User: The target is the interleukin-17A-like protein of Austrofundulus limnaeus.

Target sequence: MQEEQTQPPGCDATLMFSSETPVSSDSGSDINHRSLSPWSWSSTTVKNRIPSTLWKAECNSNYCESPNPGLEDYHDLESKPVYQTILVLNRKEGERCYTVSFQSIPVGCTCVRPKITSEPIQL

Starting nanobody, numbered sequentially: EVQLQASGGGLVQAGGSLRLSCAASRSIDGIAASGWYRQAPGKQRELVASILKGGRLYYPDSVKGRFAISRDNAENTVYLQMNSLKPEDTAVYYCNTLLEDGREFWGQGTQVTVSS

Here is the predicted structure of the unmutated complex.
């Protein structure tokens, strides 16, 4: 385990973190493709951000796949992102210290019922 | 469009208190976090308090124990209680709302000046 100080001395906050070798898990790594609300992963990498790489889910469609195609088309379920708020450290070019902010990022997609809208009643 | 109105700034002597308010023009669904930032001349804007969905709180060490953020959902208002103010707290304070879909809204700044 390696300990690393994320800020130089004299900054408002000192964060410590350690590098750990991740223990890989098998069989479940393909869940985004097996979901009825499937998604793709995309990433951004930014030098002066911690974490430097963020992975975001992009829903493959606005609608979920049917487990039984054909007979259930009248029950269209919507595929919508599930978001997670994360803490992010940023440093502008030329600045000595990182500053804290929060971002909300999509981490997967789930099936939801459509919203119901009211229509005027005709006599 | 949601608009945020920050107020409550002013001049106060060191050791004093101020309460900032950030009122939203209407209720907001899907809030991930509400926060207060400050910016002093020649410095970058820094987060000084945040309240996340579910009620978790964040404060940097420079204000921890002196500042308290709270939210009043009935009034669509977020507050920052600032106690034991120091001259170093002199800055323009901005409120911010982060939505779950990643959008952010910012209030206009309110000046806080702490005299020694």
């Amino acid at each position: 385990m390696q300990e690393e100080q994320t800020q130089p001395p004299g900054c408002d906050a000192t964060l410590m973190f350690s590098s750990e070798t991740p223990v890989s898990s098998d069989s479940g790594s393909d869940i985004n493709h097996r979901s009825l609300s499937p998604w793709s992963w995309s990433s951004t990498t930014v030098k002066n951000r911690i974490p430097s790489t963020l992975w975001k889910a992009e829903c493959n469609s606005n609608y979920c796949e049917s487990p039984n195609p054909g007979l259930e088309d009248y029950h269209d379920l919507e595929s919508k992102p599930v978001y997670q708020t994360i803490l992010v450290l940023n440093r502008k070019e030329g600045e000595r210290c990182y500053t804290v902010s929060f971002q909300s990022i999509p981490v997967g997609c789930t099936c939801v019922r459509p919203k119901i809208t009211s229509e005027p009643i005709q006599l | 469009e949601v608009q945020l109105q920050a107020s409550g700034g002013g001049l106060v002597q060191a050791g004093g208190s101020l309460r900032l308010s950030c009122a939203a023009s209407r209720s907001i669904d899907g809030i991930a976090a509400s926060g207060w930032y400050r910016q002093a001349p020649g410095k970058q804007r820094e987060l000084v308090a945040s309240i996340l969905k579910g009620g978790r709180l964040y404060y940097p060490d420079s204000v921890k124990g002196r500042f308290a953020i709270s939210r009043d959902n009935a009034e669509n208002t977020v507050y920052l209680q600032m106690n034991s103010l120091k001259p170093e707290d002199t800055a323009v304070y901005y409120c911010n709302t982060l939505l779950e879909d990643g959008r952010e809204f910012w209030g206009q700044g309110t000046q806080v000046t702490v005299s020694s």

None of these binders has been made or tested, so all structures and binding effects are predictions.

What does Leu52→Lys + Asp101→Glu do?

Model: The binder's Leu52 rests against target Phe102, and its Asp101 against target Tyr83. Predicted binding is much weaker. The variant has no reliable pose, so the cause is unclear, and the starting design remains the template.

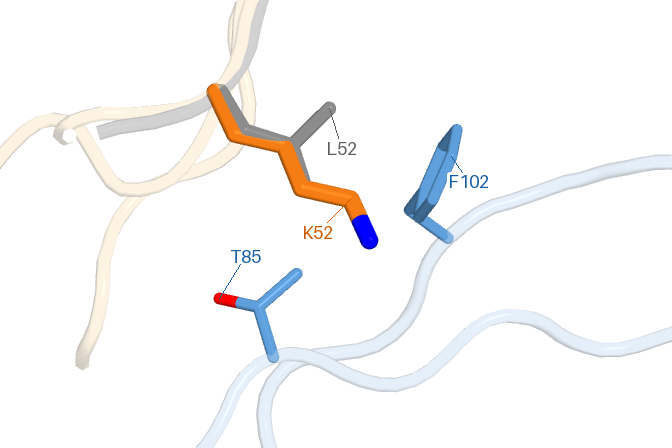
Leu52→Lys overlaid on the template's pose near Thr85 and Phe102, with the old side chain gray, the new one orange and target residues blue. Each close-up shows one of several predicted models, with close polar atoms joined by dashes; the text follows the consensus of the predictions, so the two can differ.

User: And Ser50→Ile + Leu99→Ile + Glu100→Ser?

Model: Ser50 contacts target Phe102, Leu99 grazes target Ser104, and Glu100's backbone hydrogen-bonds to that serine. The set is predicted to be very damaging. Its placement is uncertain, though bulky isoleucine might crowd Phe102.

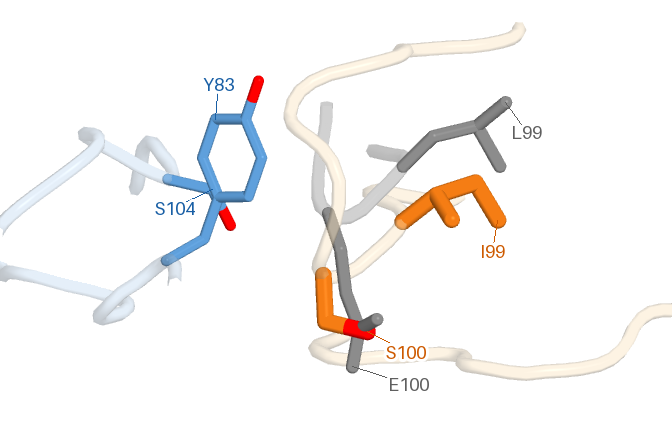
Glu100→Ser and Leu99→Ile with target Tyr83 and Ser104.

User: What about Leu98→Ile + Gly102→Glu?

Model: Leu98 lies across target Phe102, Gln103 and Ser104, while the binder's Gly102 brushes Ser104. This variant scores far below the template. No dependable pose emerges; losing glycine's flexibility may strain CDR3.

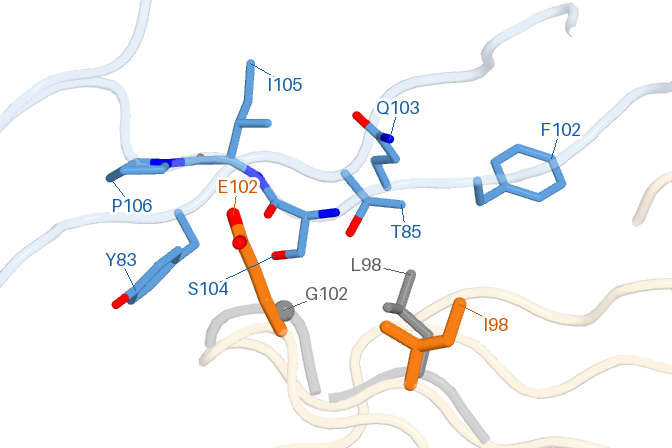
Leu98→Ile and Gly102→Glu overlaid on the template's pose near target Phe102, Gln103 and Ser104.

User: How does Ser50→Gly + Asp101→Glu fare?

Model: Ser50 meets target Phe102, and Asp101 target Tyr83. The pair is predicted to be advantageous and enters the template. Both new residues touch the target only lightly, but binder Ala33 gains Phe102, Leu52 gains Thr85, and Tyr58 trades Phe102 for Leu87. Binder Ser62 loses its hydrogen bonds to Asp12. Glycine may give the Phe102 ring room to settle, although neither mutation is isolated.

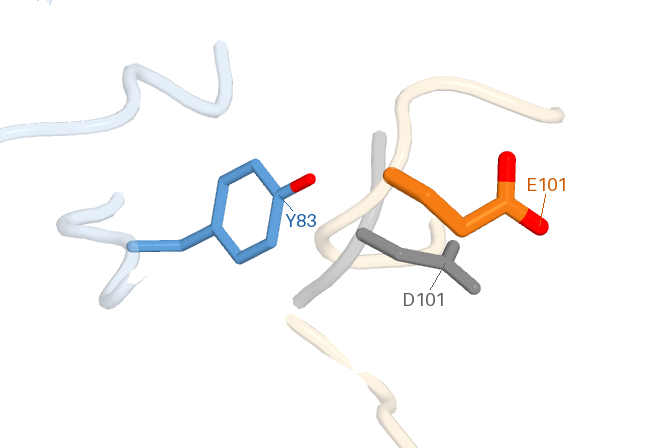
Asp101→Glu beside target Tyr83.

User: Next, Ala33→Val + Glu100→Arg + Glu101→Asp?

Model: Ala33 contacts target Phe102. Glu100 leans on target Tyr83 and bonds through its backbone to Ser104, and Glu101 skims both. The variant is expected to be a weaker binder. Val33 keeps Phe102 and Asp101 engages Tyr83, but Arg100 loosens and the pose shifts. Lost contacts with target Thr85 and Leu87 may outweigh new ones with Lys92 and Thr99.

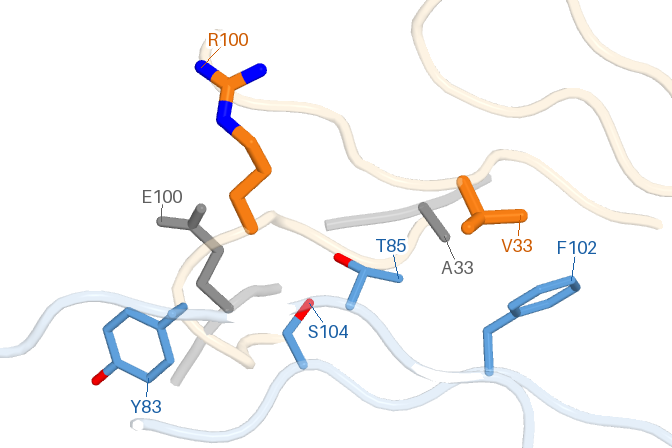
Ala33→Val and Glu100→Arg with target Tyr83, Thr85, Phe102 and Ser104.

User: And Ala32→Gln + Glu100→Tyr?

Model: Ala32 sits against target Thr85 with a backbone hydrogen bond, and Glu100 contacts target Tyr83 and Ser104. Predicted binding is weaker. Tyr100 adds contact with Val82 and a bond to Tyr83's backbone, but Gln32 only grazes Thr85 and binder Leu52 leaves it. That looser hold may be the cost.

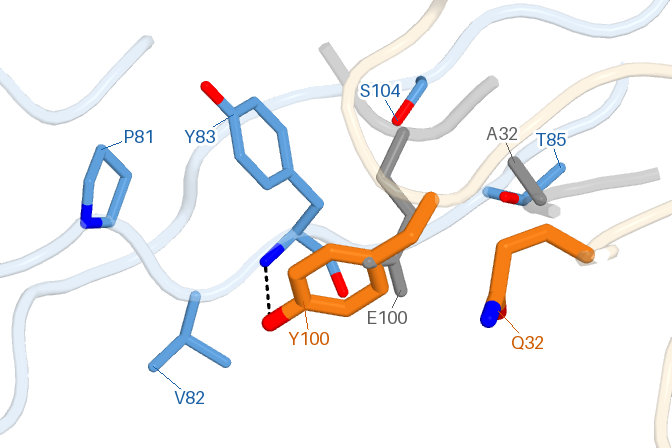
Glu100→Tyr and Ala32→Gln with target Val82, Tyr83, Thr85 and Ser104.

User: What happens with Tyr58→Phe + Glu100→Arg?

Model: Tyr58 covers target Leu87 and Val100, while Glu100 meets target Tyr83 and Ser104. The variant scores below the template. Both replacements keep these contacts, so the explanation may lie elsewhere, in the missing hydroxyl or the reversed charge.

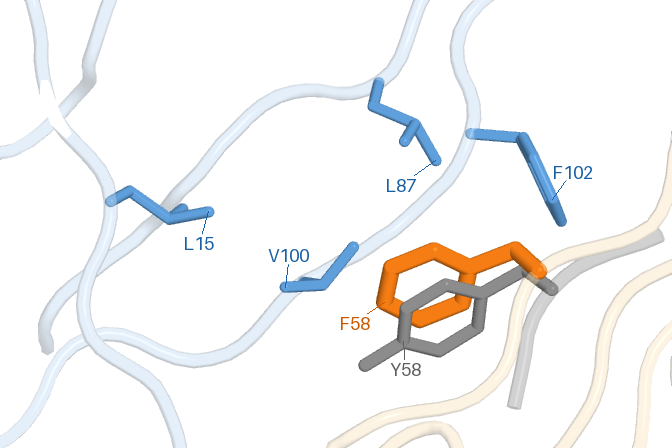
Tyr58→Phe among target Leu15, Leu87, Val100 and Phe102.

User: How about Glu100→Ile + Glu101→Leu?

Model: Both glutamates lie by target Tyr83 and Ser104, Glu100 more closely. This is expected to be a much weaker binder. Ile100 keeps its contacts and Leu101 nestles against Tyr83, which does not explain the drop. The loop tip may prefer acidic side chains.

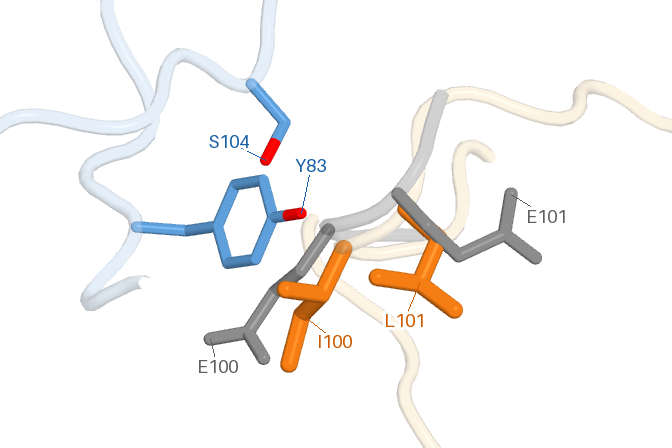
Glu100→Ile and Glu101→Leu with target Tyr83 and Ser104.

User: And Leu52→Lys + Leu98→His + Arg103→Glu?

Model: Leu52 contacts target Thr85 and Phe102, Leu98 contacts target Phe102 and Gln103, and Arg103 has no lasting partner. Predicted binding is stronger, and this becomes the template. Lys52 hydrogen-bonds to Thr85's backbone, His98 touches Thr85 and bonds to Ser104, and both retain Phe102. Glu103 stays free. Binder Tyr37 and Gln44 gain bonds to the backbones of Phe102 and Lys92, while Ala32 and Glu100 loosen.

Pairing hydrogen bonds with ring contact plausibly helps, though credit cannot be divided. Lys52 also appears in the first variant, so its effect seems to depend on its neighbors.

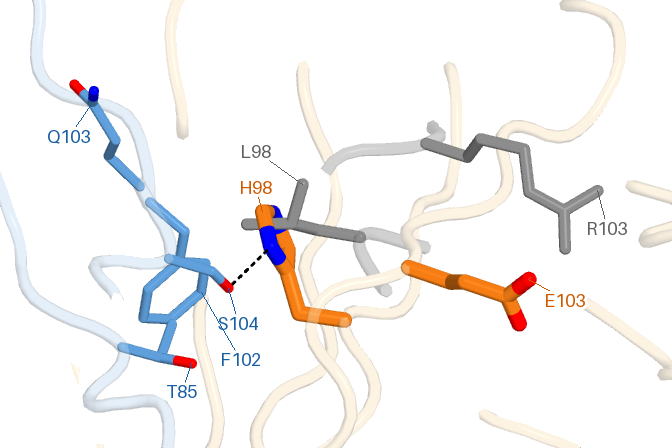
Leu98→His and Arg103→Glu with target Thr85, Phe102, Gln103 and Ser104.

User: What does Gly35→Pro + Gly102→Arg do?

Model: Gly35 brushes target Phe102, and the binder's Gly102 brushes target Tyr83 and Ser104. The pair is predicted to be severely damaging. With no trustworthy pose, one guess is that proline disrupts its strand or arginine restricts the loop.

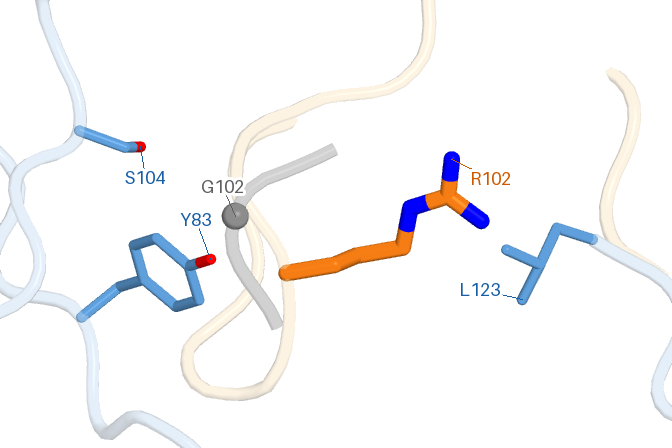
Gly102→Arg with target Tyr83, Ser104 and Leu123.

User: Next, Tyr58→Gly + Leu99→Val?

Model: Tyr58 spans target Leu15, Leu87 and Val100, and Leu99 grazes target Ser104. The variant scores far below the template. Its pose is unresolved, but removing the ring probably uncovers that hydrophobic patch.

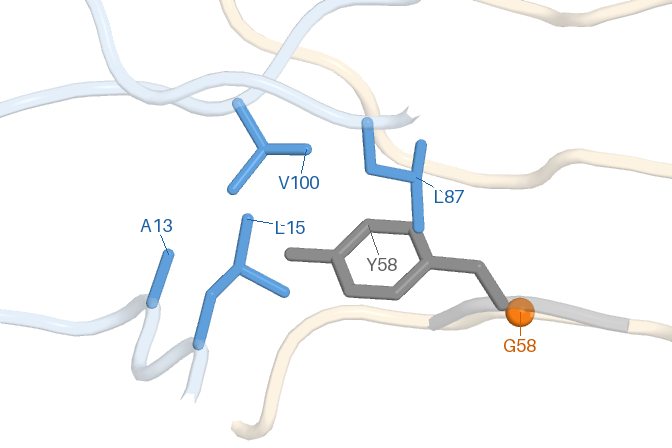
Tyr58→Gly overlaid on the template's pose near target Leu15, Leu87 and Val100.

User: And Ala32→Tyr + Gly50→Leu + Lys52→Thr?

Model: Ala32 skims target Thr85, Gly50 skims target Phe102, and Lys52 engages both. Predicted binding is far weaker, with no convincing pose. Leucine could crowd Phe102, and threonine may be too short to replace lysine's bond.

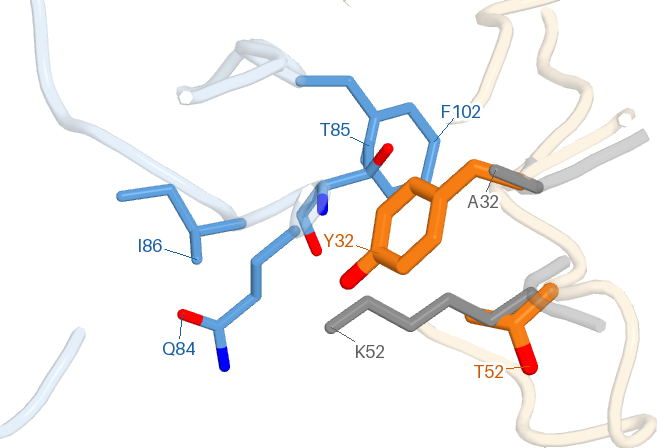
Ala32→Tyr and Lys52→Thr overlaid on the template's pose near target Thr85 and Phe102.

User: What about Gly50→Ser + Lys52→Leu?

Model: Both residues border target Phe102, and Lys52 bonds to target Thr85. Restoring the starting residues is predicted to be highly damaging. No firm pose emerges; leucine's side chain cannot hydrogen-bond, and even serine may now be too large.

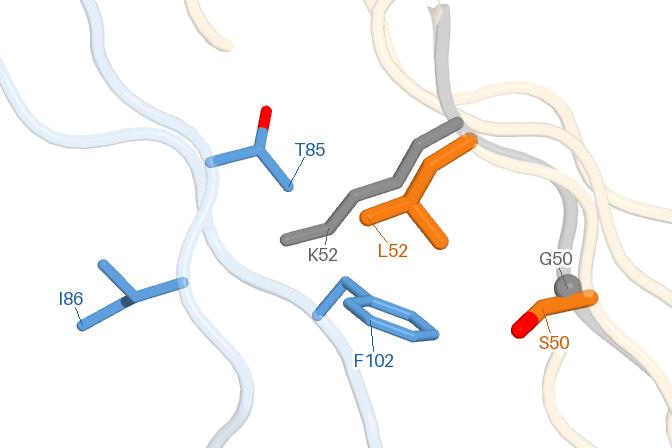
Lys52→Leu and Gly50→Ser with target Thr85, Ile86 and Phe102.

User: And Gly50→Ser + Tyr58→Phe?

Model: Gly50 lies just by target Phe102, and Tyr58 over target Leu15, Leu87 and Val100. A much weaker binder is expected, without a settled pose. Ser50 is shared with the previous variant, suggesting that this template needs glycine, though Phe58 may contribute.

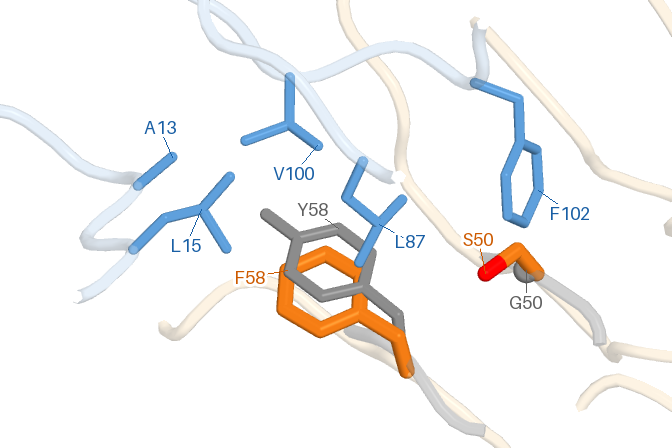
Tyr58→Phe and Gly50→Ser overlaid on the template's pose near target Leu15, Leu87, Val100 and Phe102.

User: How does Gly30→Asn + Ala33→Thr fare?

Model: Gly30 makes no stable contact, while Ala33 rests on target Phe102. This scores below the template. Asn30 remains free, and Thr33 adds target Thr85, but binder His98 loses Thr85 and its bond to Ser104. The larger threonine may displace it.

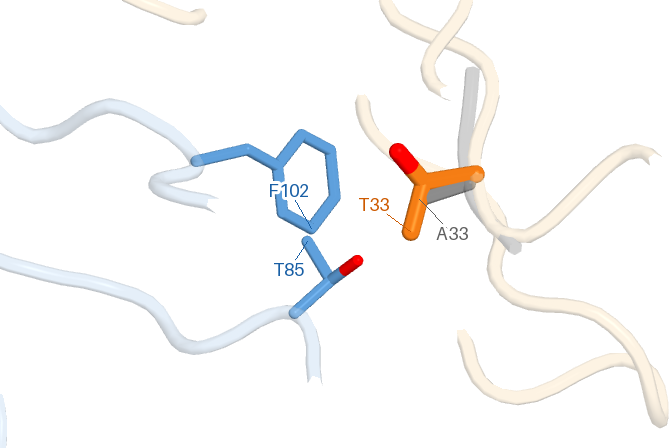
Ala33→Thr with target Thr85 and Phe102.

User: Next, Ala33→Gly + Ile51→Leu + Tyr58→Gly?

Model: Ala33 contacts target Phe102, Ile51 grazes it, and Tyr58 covers target Leu15, Leu87 and Val100. Predicted binding is much weaker. The placement is unreliable, but both glycines presumably remove useful hydrophobic contact.

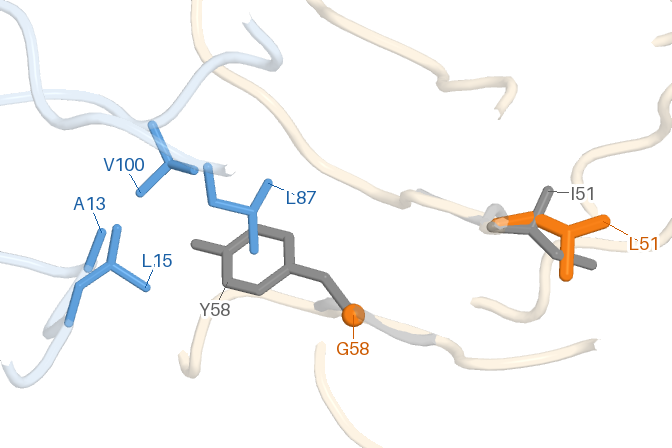
Tyr58→Gly and Ile51→Leu overlaid on the template's pose near target Leu15, Leu87 and Val100.

User: And Ser34→Leu + Glu101→Asp?

Model: Ser34 brushes target Phe102, and Glu101 target Tyr83 and Lys115. The pair is predicted to be tolerated, leaving the template unchanged. Leu34 and Asp101 still only skim Phe102 and Tyr83, and binder His98 adds Gln103. Both positions seem peripheral, and the acidic charge is preserved.

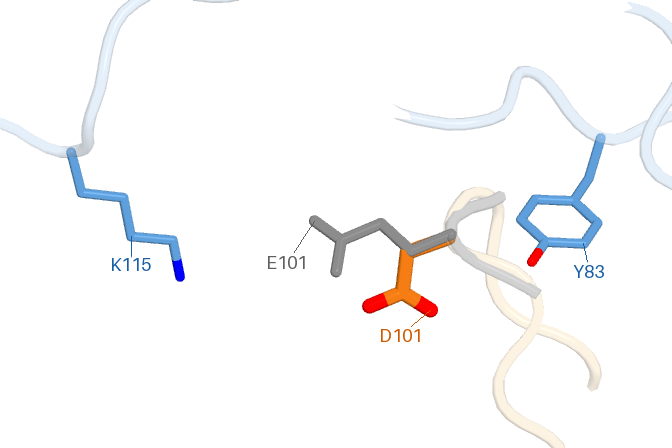
Glu101→Asp with target Tyr83 and Lys115.

User: What about Ala32→Gln + Glu100→Phe + Glu101→His?

Model: Ala32 lightly touches target Thr85, both glutamates graze target Tyr83, and Glu101 also skims Lys115. The variant scores far below the template and has no credible pose. Removing both acids may again be costly.

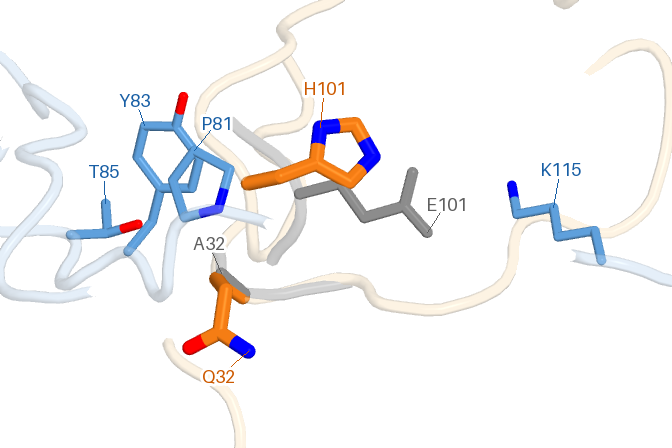
Ala32→Gln and Glu101→His overlaid on the template's pose near target Tyr83, Thr85 and Lys115.

User: And Leu99→Met + Glu100→Asp?

Model: Leu99 just reaches target Ser104, and Glu100 target Tyr83. Predicted binding is about the same, so the template stays. Met99 has no steady contact, and Asp100 still grazes Tyr83, probably a mild change because it keeps the charge.

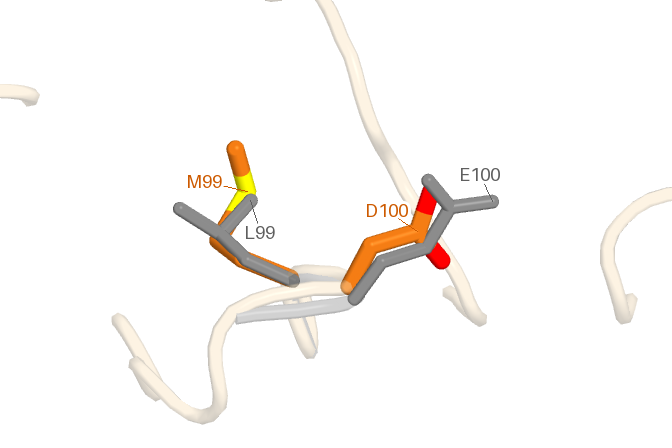
Glu100→Asp and Leu99→Met, with no target residue close enough to draw.

User: Which design is best overall, and what does this target want?

Model: The best carries Ser50→Gly + Leu52→Lys + Leu98→His + Asp101→Glu + Arg103→Glu. Its predicted binding is far stronger than the starting design's, with moderate confidence in the interface.

Final sequence: EVQLQASGGGLVQAGGSLRLSCAASRSIDGIAASGWYRQAPGKQRELVAGIKKGGRLYYPDSVKGRFAISRDNAENTVYLQMNSLKPEDTAVYYCNTHLEEGEEFWGQGTQVTVSS

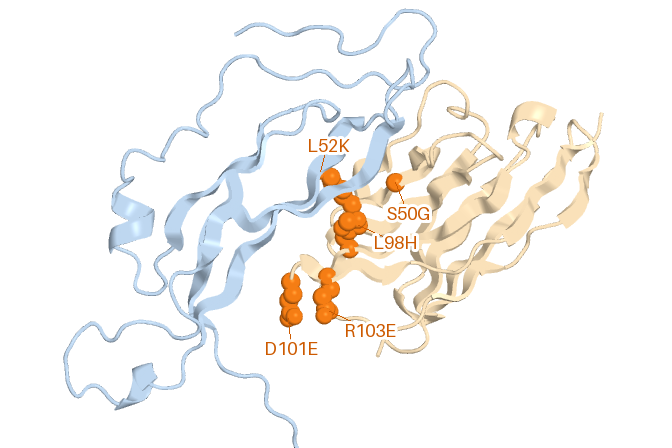
The final complex, with the target pale blue, the binder pale orange and side chains that differ from the start as orange spheres.

The predictions favor surrounding target Phe102 with small binder residues, Ala33 and Gly50, and with Lys52 and His98, which contact the ring while hydrogen-bonding to target Thr85 and Ser104. They favor tyrosine at binder position 58, over target Leu15, Leu87 and Val100. The binder's unchanged framework supplies the rest, with Tyr37 and Gln44 to Leu47 along target Thr99 to Phe102, and Asp61 and Ser62 at target Asp12.

In the binder, either acid appears acceptable at 100 and 101. The predictions argue against removing those charges, enlarging 32, 33 or 50, or replacing Tyr58, Gly35 or Gly102, although every such mutation comes with others, so these preferences are inferred.